A nanobody against a HesB family protein from Coxiellaceae

A histidine in a short helix anchors the site on this HesB family protein from Coxiellaceae. The starting binder, a 121-residue nanobody, surrounds it with framework and CDR3 side chains.

Target sequence: MTQAETIIEFTKAAYTHIQSLIKKRTEHSFFRLSIKKTGCSGYMYQPEIVENPKENDVLMKTAIGLSVAIDPKCLHMIKGTVVDYVKKDLGQYQLHFNNPNAIGACGCGESFHLKEE

Starting nanobody: QVQLQESGGGLVQAGGSLRLSCAASRSLDSIVVLNWYRQPPGMQRELVATIYRGGSTDYADSVKGRFTISRDRARNTVYLQMNSLKPEDTGVYYCNALEINTLKLTLYDYWGQGTQVTVSS

Co-folded model of the target and the binder:
């Protein structure tokens, strides 16, 4: 039985940070999310701010108005993810991806592995 | 709701060809991504080929140049043409369709039951 799942959510902290980055570019920019494979069987989140989403990107707008583009290749991997913006060890802030399909929550630029089905 | 049914699997010798079919219970026009996955024996399911709503395609490196995904919108069917088959291509092949609701930010994830492909040396 197939049931609808939330694709992605953002905390207020993540939204505020991402909107500030979008405003530095153009107001029509998107927060784009994709995933790349790492060399050792892991994956890495690839968040970026783009003016032009890729041809096949899934485009959406969150309830609070954030424009989002998602690489359709990663929809399976990231469904249900909550994006947060958190303080790291040396006081710097980073985006953090709390992904129910992954082992552990992970900041951008860090590797993660998918849970077994 | 979309029902997906794979067919066309079987036993084939290395170097041979097979064409898999995935029949959908309704129009594919609302589907943003159509995938073929495979699950080799004792391993996790892996993505093999993708066709997007706009018609562009993408392939796993291990099958590039050998496999071709296509779709027939009139027949609500997705195909996977598999040429130059290798024993490593052995596994259960699954059709997968992703449908989204951009207003609710939700995803529907449809899967077929799978069809077995066995490539003997």
């Amino acid at each position: 039985m197939t049931q609808a799942e939330t694709i992605i959510e953002f905390t207020k902290a993540a939204y505020t940070h991402i909107q500030s980055l979008i405003k530095k570019r153009t107001e029509h920019s998107f927060f784009r999310l994709s995933i790349k494979k790492t060399g050792c069987s892991g994956y890495m989140y690839q968040p970026e701010i783009v003016e032009n989403p890729k041809e096949n990107d899934v485009l959406m707008k969150t309830a609070i108005g954030l424009s989002v583009a998602i690489d359709p290749k990663c929809l399976h991997m990231i469904k249900g993810t909550v994006v947060d913006y958190v303080k790291k060890d040396l006081g710097q802030y980073q985006l953090h991806f709390n992904n129910p399909n992954a082992i552990g929550a992970c900041g951008c630029g860090e590797s993660f592995h998918l849970k077994e089905e | 709701q979309v029902q997906l049914q794979e067919s066309g699997g079987g036993l084939v010798q290395a170097g041979g060809s097979l064409r898999l079919s995935c029949a959908a219970s309704r129009s594919l026009d609302s589907i943003v991504v159509l995938n073929w996955y495979r699950q080799p024996p004792g391993m996790q399911r892996e993505l093999v080929a993708t066709i997007y709503r706009g018609g562009s395609t993408d392939y796993a490196d291990s099958v590039k140049g050998r496999f071709t995904i296509s779709r027939d919108r009139a027949r609500n069917t997705v195909y996977l043409q598999m040429n130059s088959l290798k024993p490593e291509d052995t596994g259960v092949y699954y059709c997968n369709a992703l449908e989204i609701n951009t207003l609710k930010l939700t995803l529907y994830d449809y899967w077929g039951q799978g069809t077995q492909v066995t490539v003997s040396s």

Residues are numbered sequentially along each chain, not by an antibody scheme. All structures are modelled, and every effect on binding is a computed judgement of the interface rather than a measurement.

The nanobody's Y37, N96, L98, D109 and W111 gather around the target's H76. CDR3 also pairs its backbone with the target's N-terminal segment, while CDR2 meets target N56, P72 and K73. Swaps are always in the nanobody, and each candidate is compared with the incumbent, the best design so far.

1. D109E lengthens a CDR3 aspartate that hydrogen-bonds to target H76 and forms a salt bridge with K79. The predicted effect is neutral, and the starting design stays. Glutamate keeps the salt bridge, but it leaves H76, as do the binder's Y37, L98 and W111. A new contact between binder V32 and target V58 may compensate.

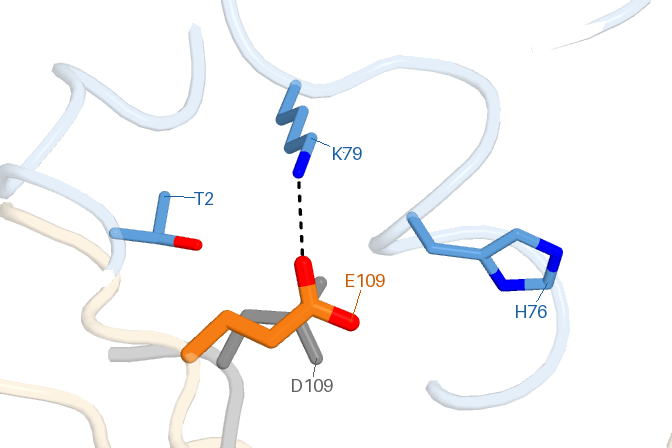
D109E beside target T2, H76 and K79, with the old side chain in gray, the new in orange and target residues in blue. Throughout, dashed lines are the polar contacts of just the one model drawn; the text counts only contacts that most of the models share.

2. D58F puts an aromatic ring in place of the CDR2 aspartate paired with target K73. The swap is predicted to impair binding. No reliable complex emerges, probably because phenylalanine cannot balance the lysine's charge.

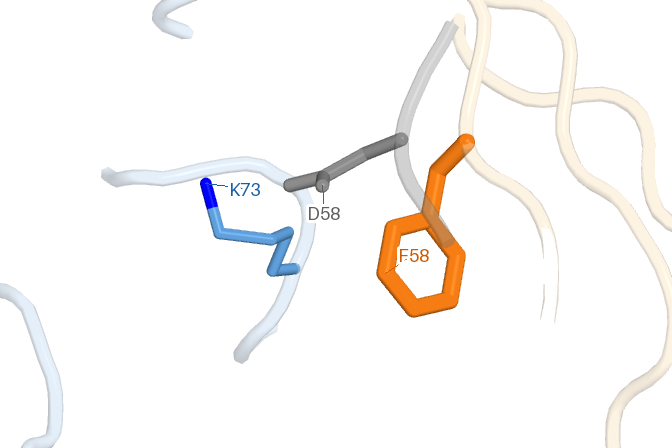
D58F near target K73.

3. Y108S shrinks a CDR3 tyrosine that rests against target A4. Predicted binding is essentially unchanged, and the swap is set aside. Serine only grazes target T2, Q3 and A4, which suggests that the ring is dispensable here.

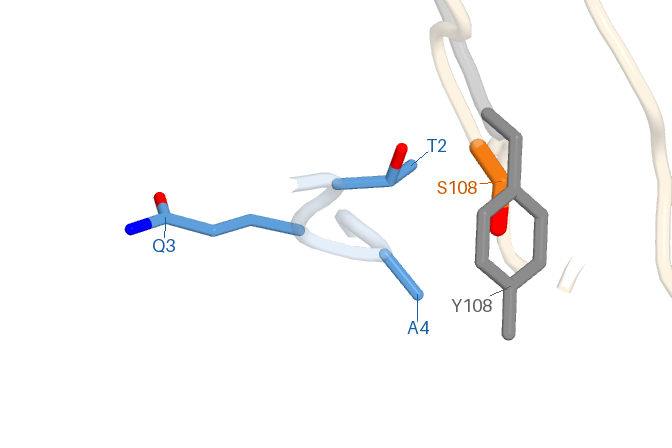
Y108S with target T2, Q3 and A4.

4. S56L+T106P+Y108F alters a serine hydrogen-bonded to target N56, a threonine lying against A4 and E5, and the tyrosine beside A4. The predicted effect is negative, with no dependable pose. Leucine cannot make a side-chain hydrogen bond, and proline may distort the paired CDR3 backbone, but their effects cannot be separated.

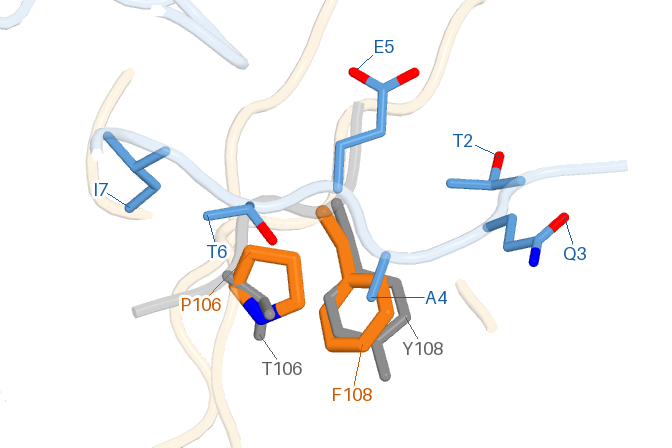
T106P and Y108F, overlaid on the earlier pose, along target T2 to I7.

5. V33S+D58Y+L107Y replaces a CDR1 valine that brushes target P72, the acidic partner of K73, and a leucine that touches I7 and K79 while its backbone bonds to E5. Together the swaps are predicted to impair binding, and the placement becomes uncertain. Losing the acid, as in candidate 2, could be explanation enough.

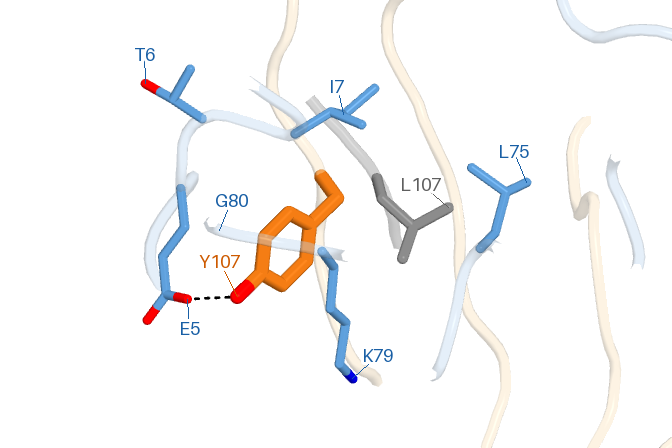
L107Y among target E5, I7, L75 and K79.

6. V32G+N96K+L98H changes a valine with no stable target contact, an asparagine hydrogen-bonded to target H76, and a leucine against L75 and H76. The predicted effect is negative. No convincing complex forms, perhaps because a long cation and a polar ring disturb the close fit around the histidine.

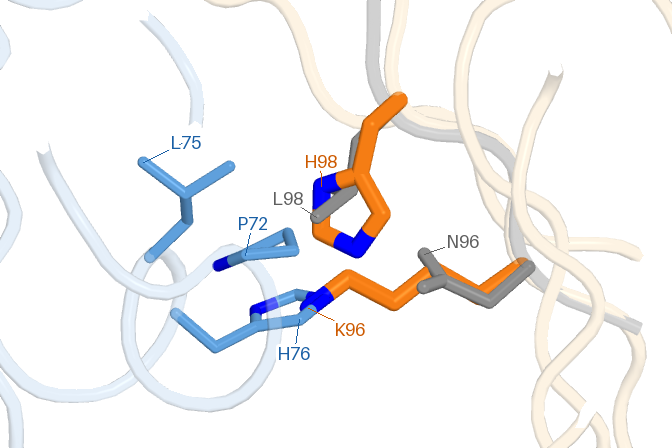
L98H and N96K, overlaid on the earlier pose, facing target P72, L75 and H76.

7. L98N+L107Y+Y108Q replaces the leucine at target L75 and H76, the leucine at I7 and K79, and the tyrosine at A4. This candidate is predicted to impair binding and has no trustworthy pose. Since position 108 tolerates serine, the loss of the aliphatic leucines is the likelier cause.

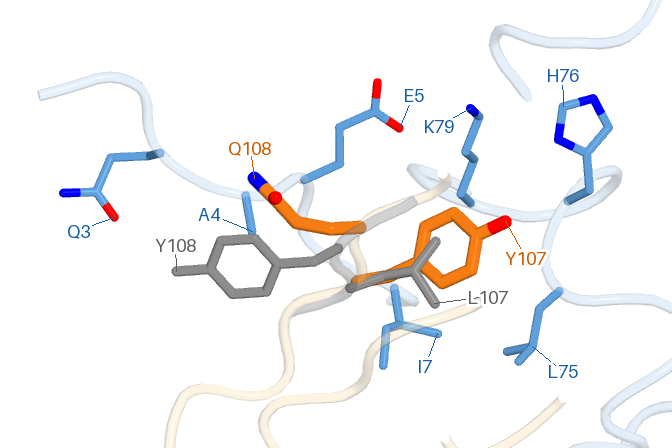
L107Y and Y108Q near target A4, E5, I7, L75 and K79.

8. T102L+L107I+Y108F changes a threonine that skims target L59, along with the residues facing I7 and A4. The predicted effect is negligible, so the incumbent stands. Isoleucine retains the backbone bond to target E5 and also reaches L75, phenylalanine touches T2 and A4, and L102 remains peripheral. Binder Y37 loses contact with H76. Position 107 appears to accept another aliphatic side chain of similar size.

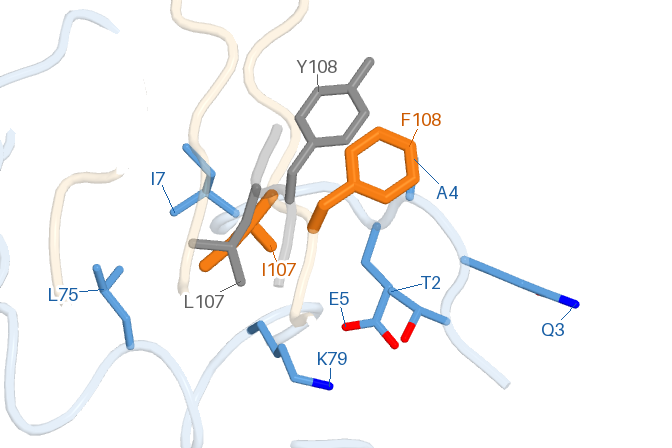
L107I and Y108F with target T2, A4, E5, I7, L75 and K79.

9. Y52K replaces the CDR2 tyrosine that spans target N56, P72 and K73. The swap is predicted to impair binding, and the model cannot place the nanobody with confidence. Lysine probably sacrifices a flat contact surface while bringing positive charge close to K73.

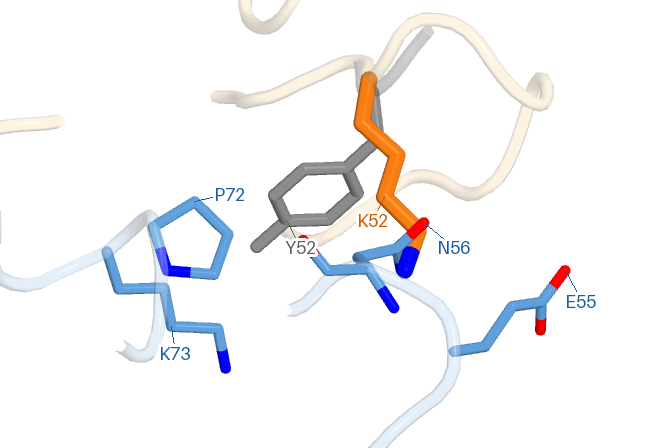
Y52K, overlaid on the earlier pose, with target E55, N56, P72 and K73.

10. T106D introduces an acid where threonine lies against target A4 and E5. The predicted effect is negative, with no settled pose. Repulsion from E5 is plausible, as is the loss of a β-branched residue that favors an extended backbone.

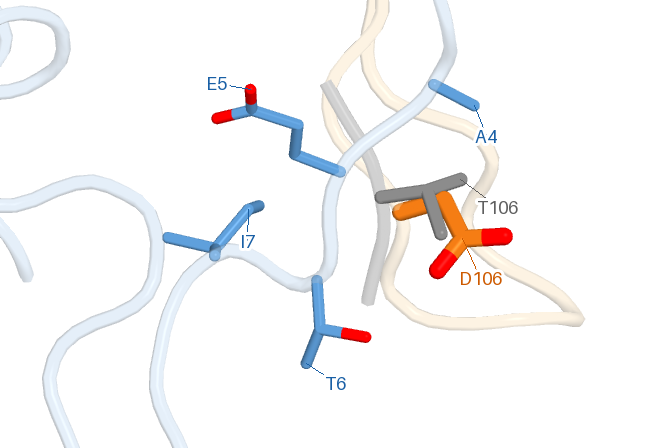
T106D beside target A4, E5, T6 and I7.

11. L105M exchanges a CDR3 leucine whose backbone bonds to target I7 and whose side chain meets M60 and T62. It is predicted to improve binding and becomes the incumbent. Methionine keeps the same partners, so the contacts do not clearly explain the gain, though its flexible chain may fit them better. Elsewhere, binder Y108 reaches target Q3, and binder D109 approaches the like-charged E5.

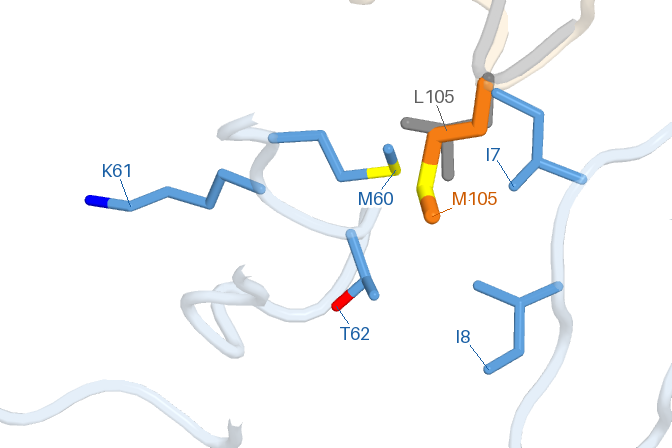
L105M against target I7, M60 and T62.

12. G54P+D58E+I100V alters a glycine at the edge of target N56, the aspartate paired with K73, and an isoleucine against I7 and V58. The predicted effect is strongly positive, and all three swaps are carried forward. Proline now leans on N56, glutamate preserves the salt bridge, and valine keeps isoleucine's partners. Binder V33 also settles against target P72. A closer overall fit is plausible, but no single swap can take the credit.

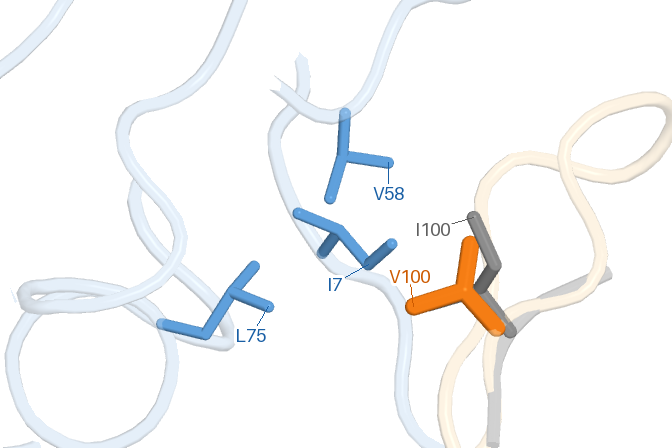
I100V with target I7, V58 and L75.

13. P54S replaces the newly installed proline resting on target N56. The swap is predicted to improve binding, giving a new incumbent. Serine touches target E55 and hydrogen-bonds to N56 through both backbone and side chain, while binder Y52 gains contact with K73. This polar loop seems to reward hydrogen bonds that proline cannot donate.

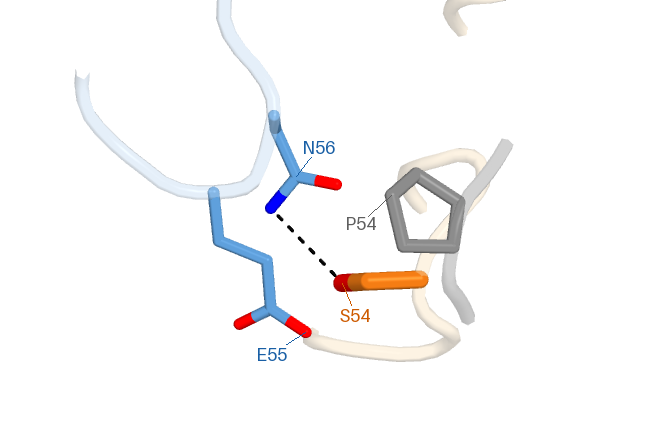
P54S next to target E55 and N56.

14. Y52W+R53S+T106M changes the tyrosine across target N56, P72 and K73, an arginine just grazing N56, and the threonine at A4 and E5. The predicted effect is strongly negative, and no credible complex remains. Larger side chains may fit poorly at 52 and 106, both sensitive to earlier single swaps, although the blame cannot be apportioned.

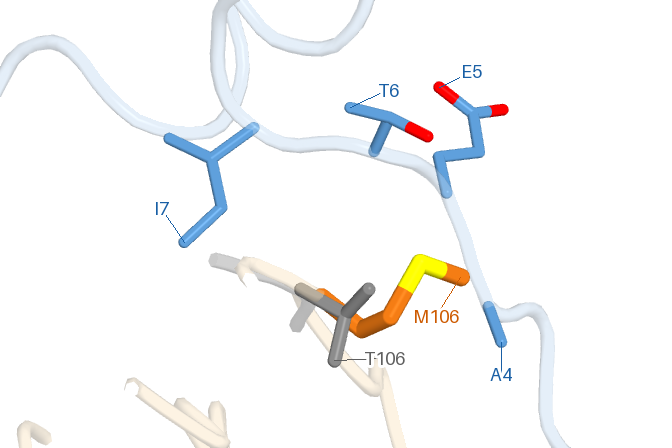
T106M along target A4, E5, T6 and I7.

15. D109E is tried on the current incumbent, where the aspartate engages target H76 and K79 and sits near E5. This time it is predicted to impair binding. Glutamate keeps its bonds to H76 and K79 and adds a backbone hydrogen bond to T2, but binder Y37 and N96 lose their hydrogen bonds to H76. As in candidate 1, the longer chain seems to unsettle the histidine's neighbors, here at a net cost.

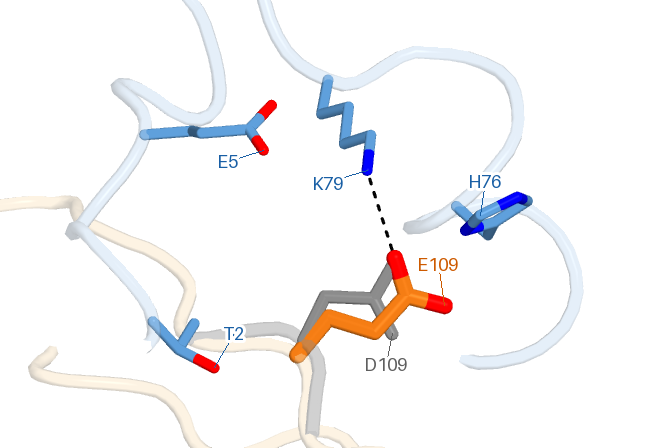
D109E with target T2, E5, H76 and K79.

16. Y52N+S54D+Y108L replaces the CDR2 tyrosine, the serine bonded to target N56, and the tyrosine along T2, Q3 and A4. The set is predicted to impair binding severely. L108 keeps its partners and D54 still bonds to N56, but N52 no longer reaches P72 or K73. Binder S56 and Y37 also lose hydrogen bonds, to N56 and H76 respectively. The missing ring at 52 and an acid near target E55 are both plausible causes.

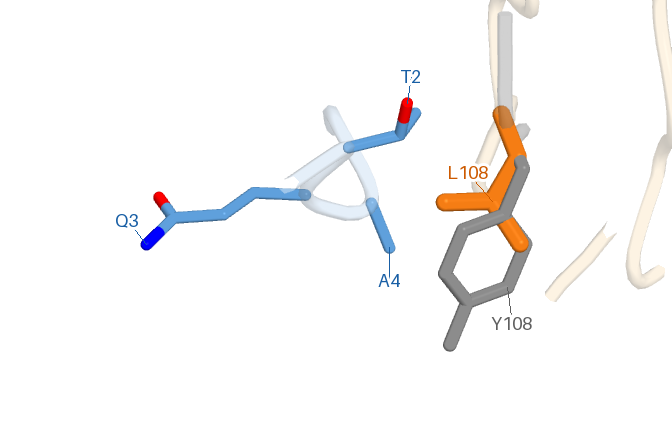
Y108L beside target T2, Q3 and A4.

17. T102V removes the hydroxyl from a threonine that now touches target M60. The predicted effect is neutral, and the incumbent is retained. The similarly shaped valine keeps that contact, suggesting that the hydroxyl matters little. Binder Y37 parts from target H76, and binder T106 from A4, without evident cost.

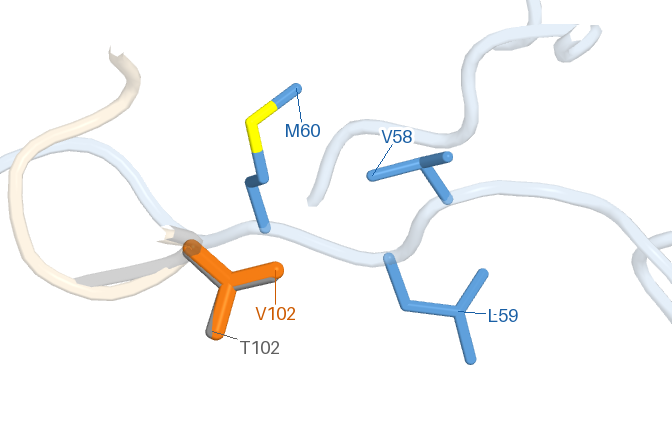
T102V near target V58, L59 and M60.

The best design is candidate 13, which carries G54S+D58E+I100V+L105M relative to the start. Its interface is modelled with confidence, and it is predicted to bind far better than the starting nanobody.

Final nanobody: QVQLQESGGGLVQAGGSLRLSCAASRSLDSIVVLNWYRQPPGMQRELVATIYRSGSTEYADSVKGRFTISRDRARNTVYLQMNSLKPEDTGVYYCNALEVNTLKMTLYDYWGQGTQVTVSS

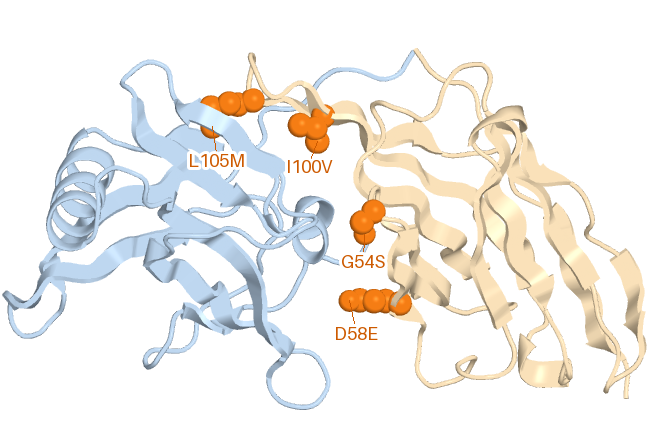
The final complex, with the target in pale blue, the binder in pale orange and side chains that differ from the start as orange spheres.

Against this target, the predictions favor a CDR3 whose backbone pairs with target I7 and E5 through binder positions 105 and 107. They favor methionine at 105, threonine at 106, and aliphatic side chains at 98, 100 and 107 to cover target I7, V58 and L75. Around target H76, the preferred arrangement keeps the binder's N96 and L98, with a short acid at 109 that also reaches K79. In CDR2, the predictions favor tyrosine at 52 across target P72 and K73, an acid at 58 to pair with K73, and serines at 54 and 56 to hydrogen-bond with N56. Positions 102 and 108 appear more permissive.

The predictions disfavor replacing the acid at 58 with an aromatic residue, giving up the tyrosine at 52, placing an acid at 106 beside target E5, and lengthening the acid at 109. Polar replacements at 98 and tyrosine at 107 also look unfavorable, although they appear only alongside other swaps.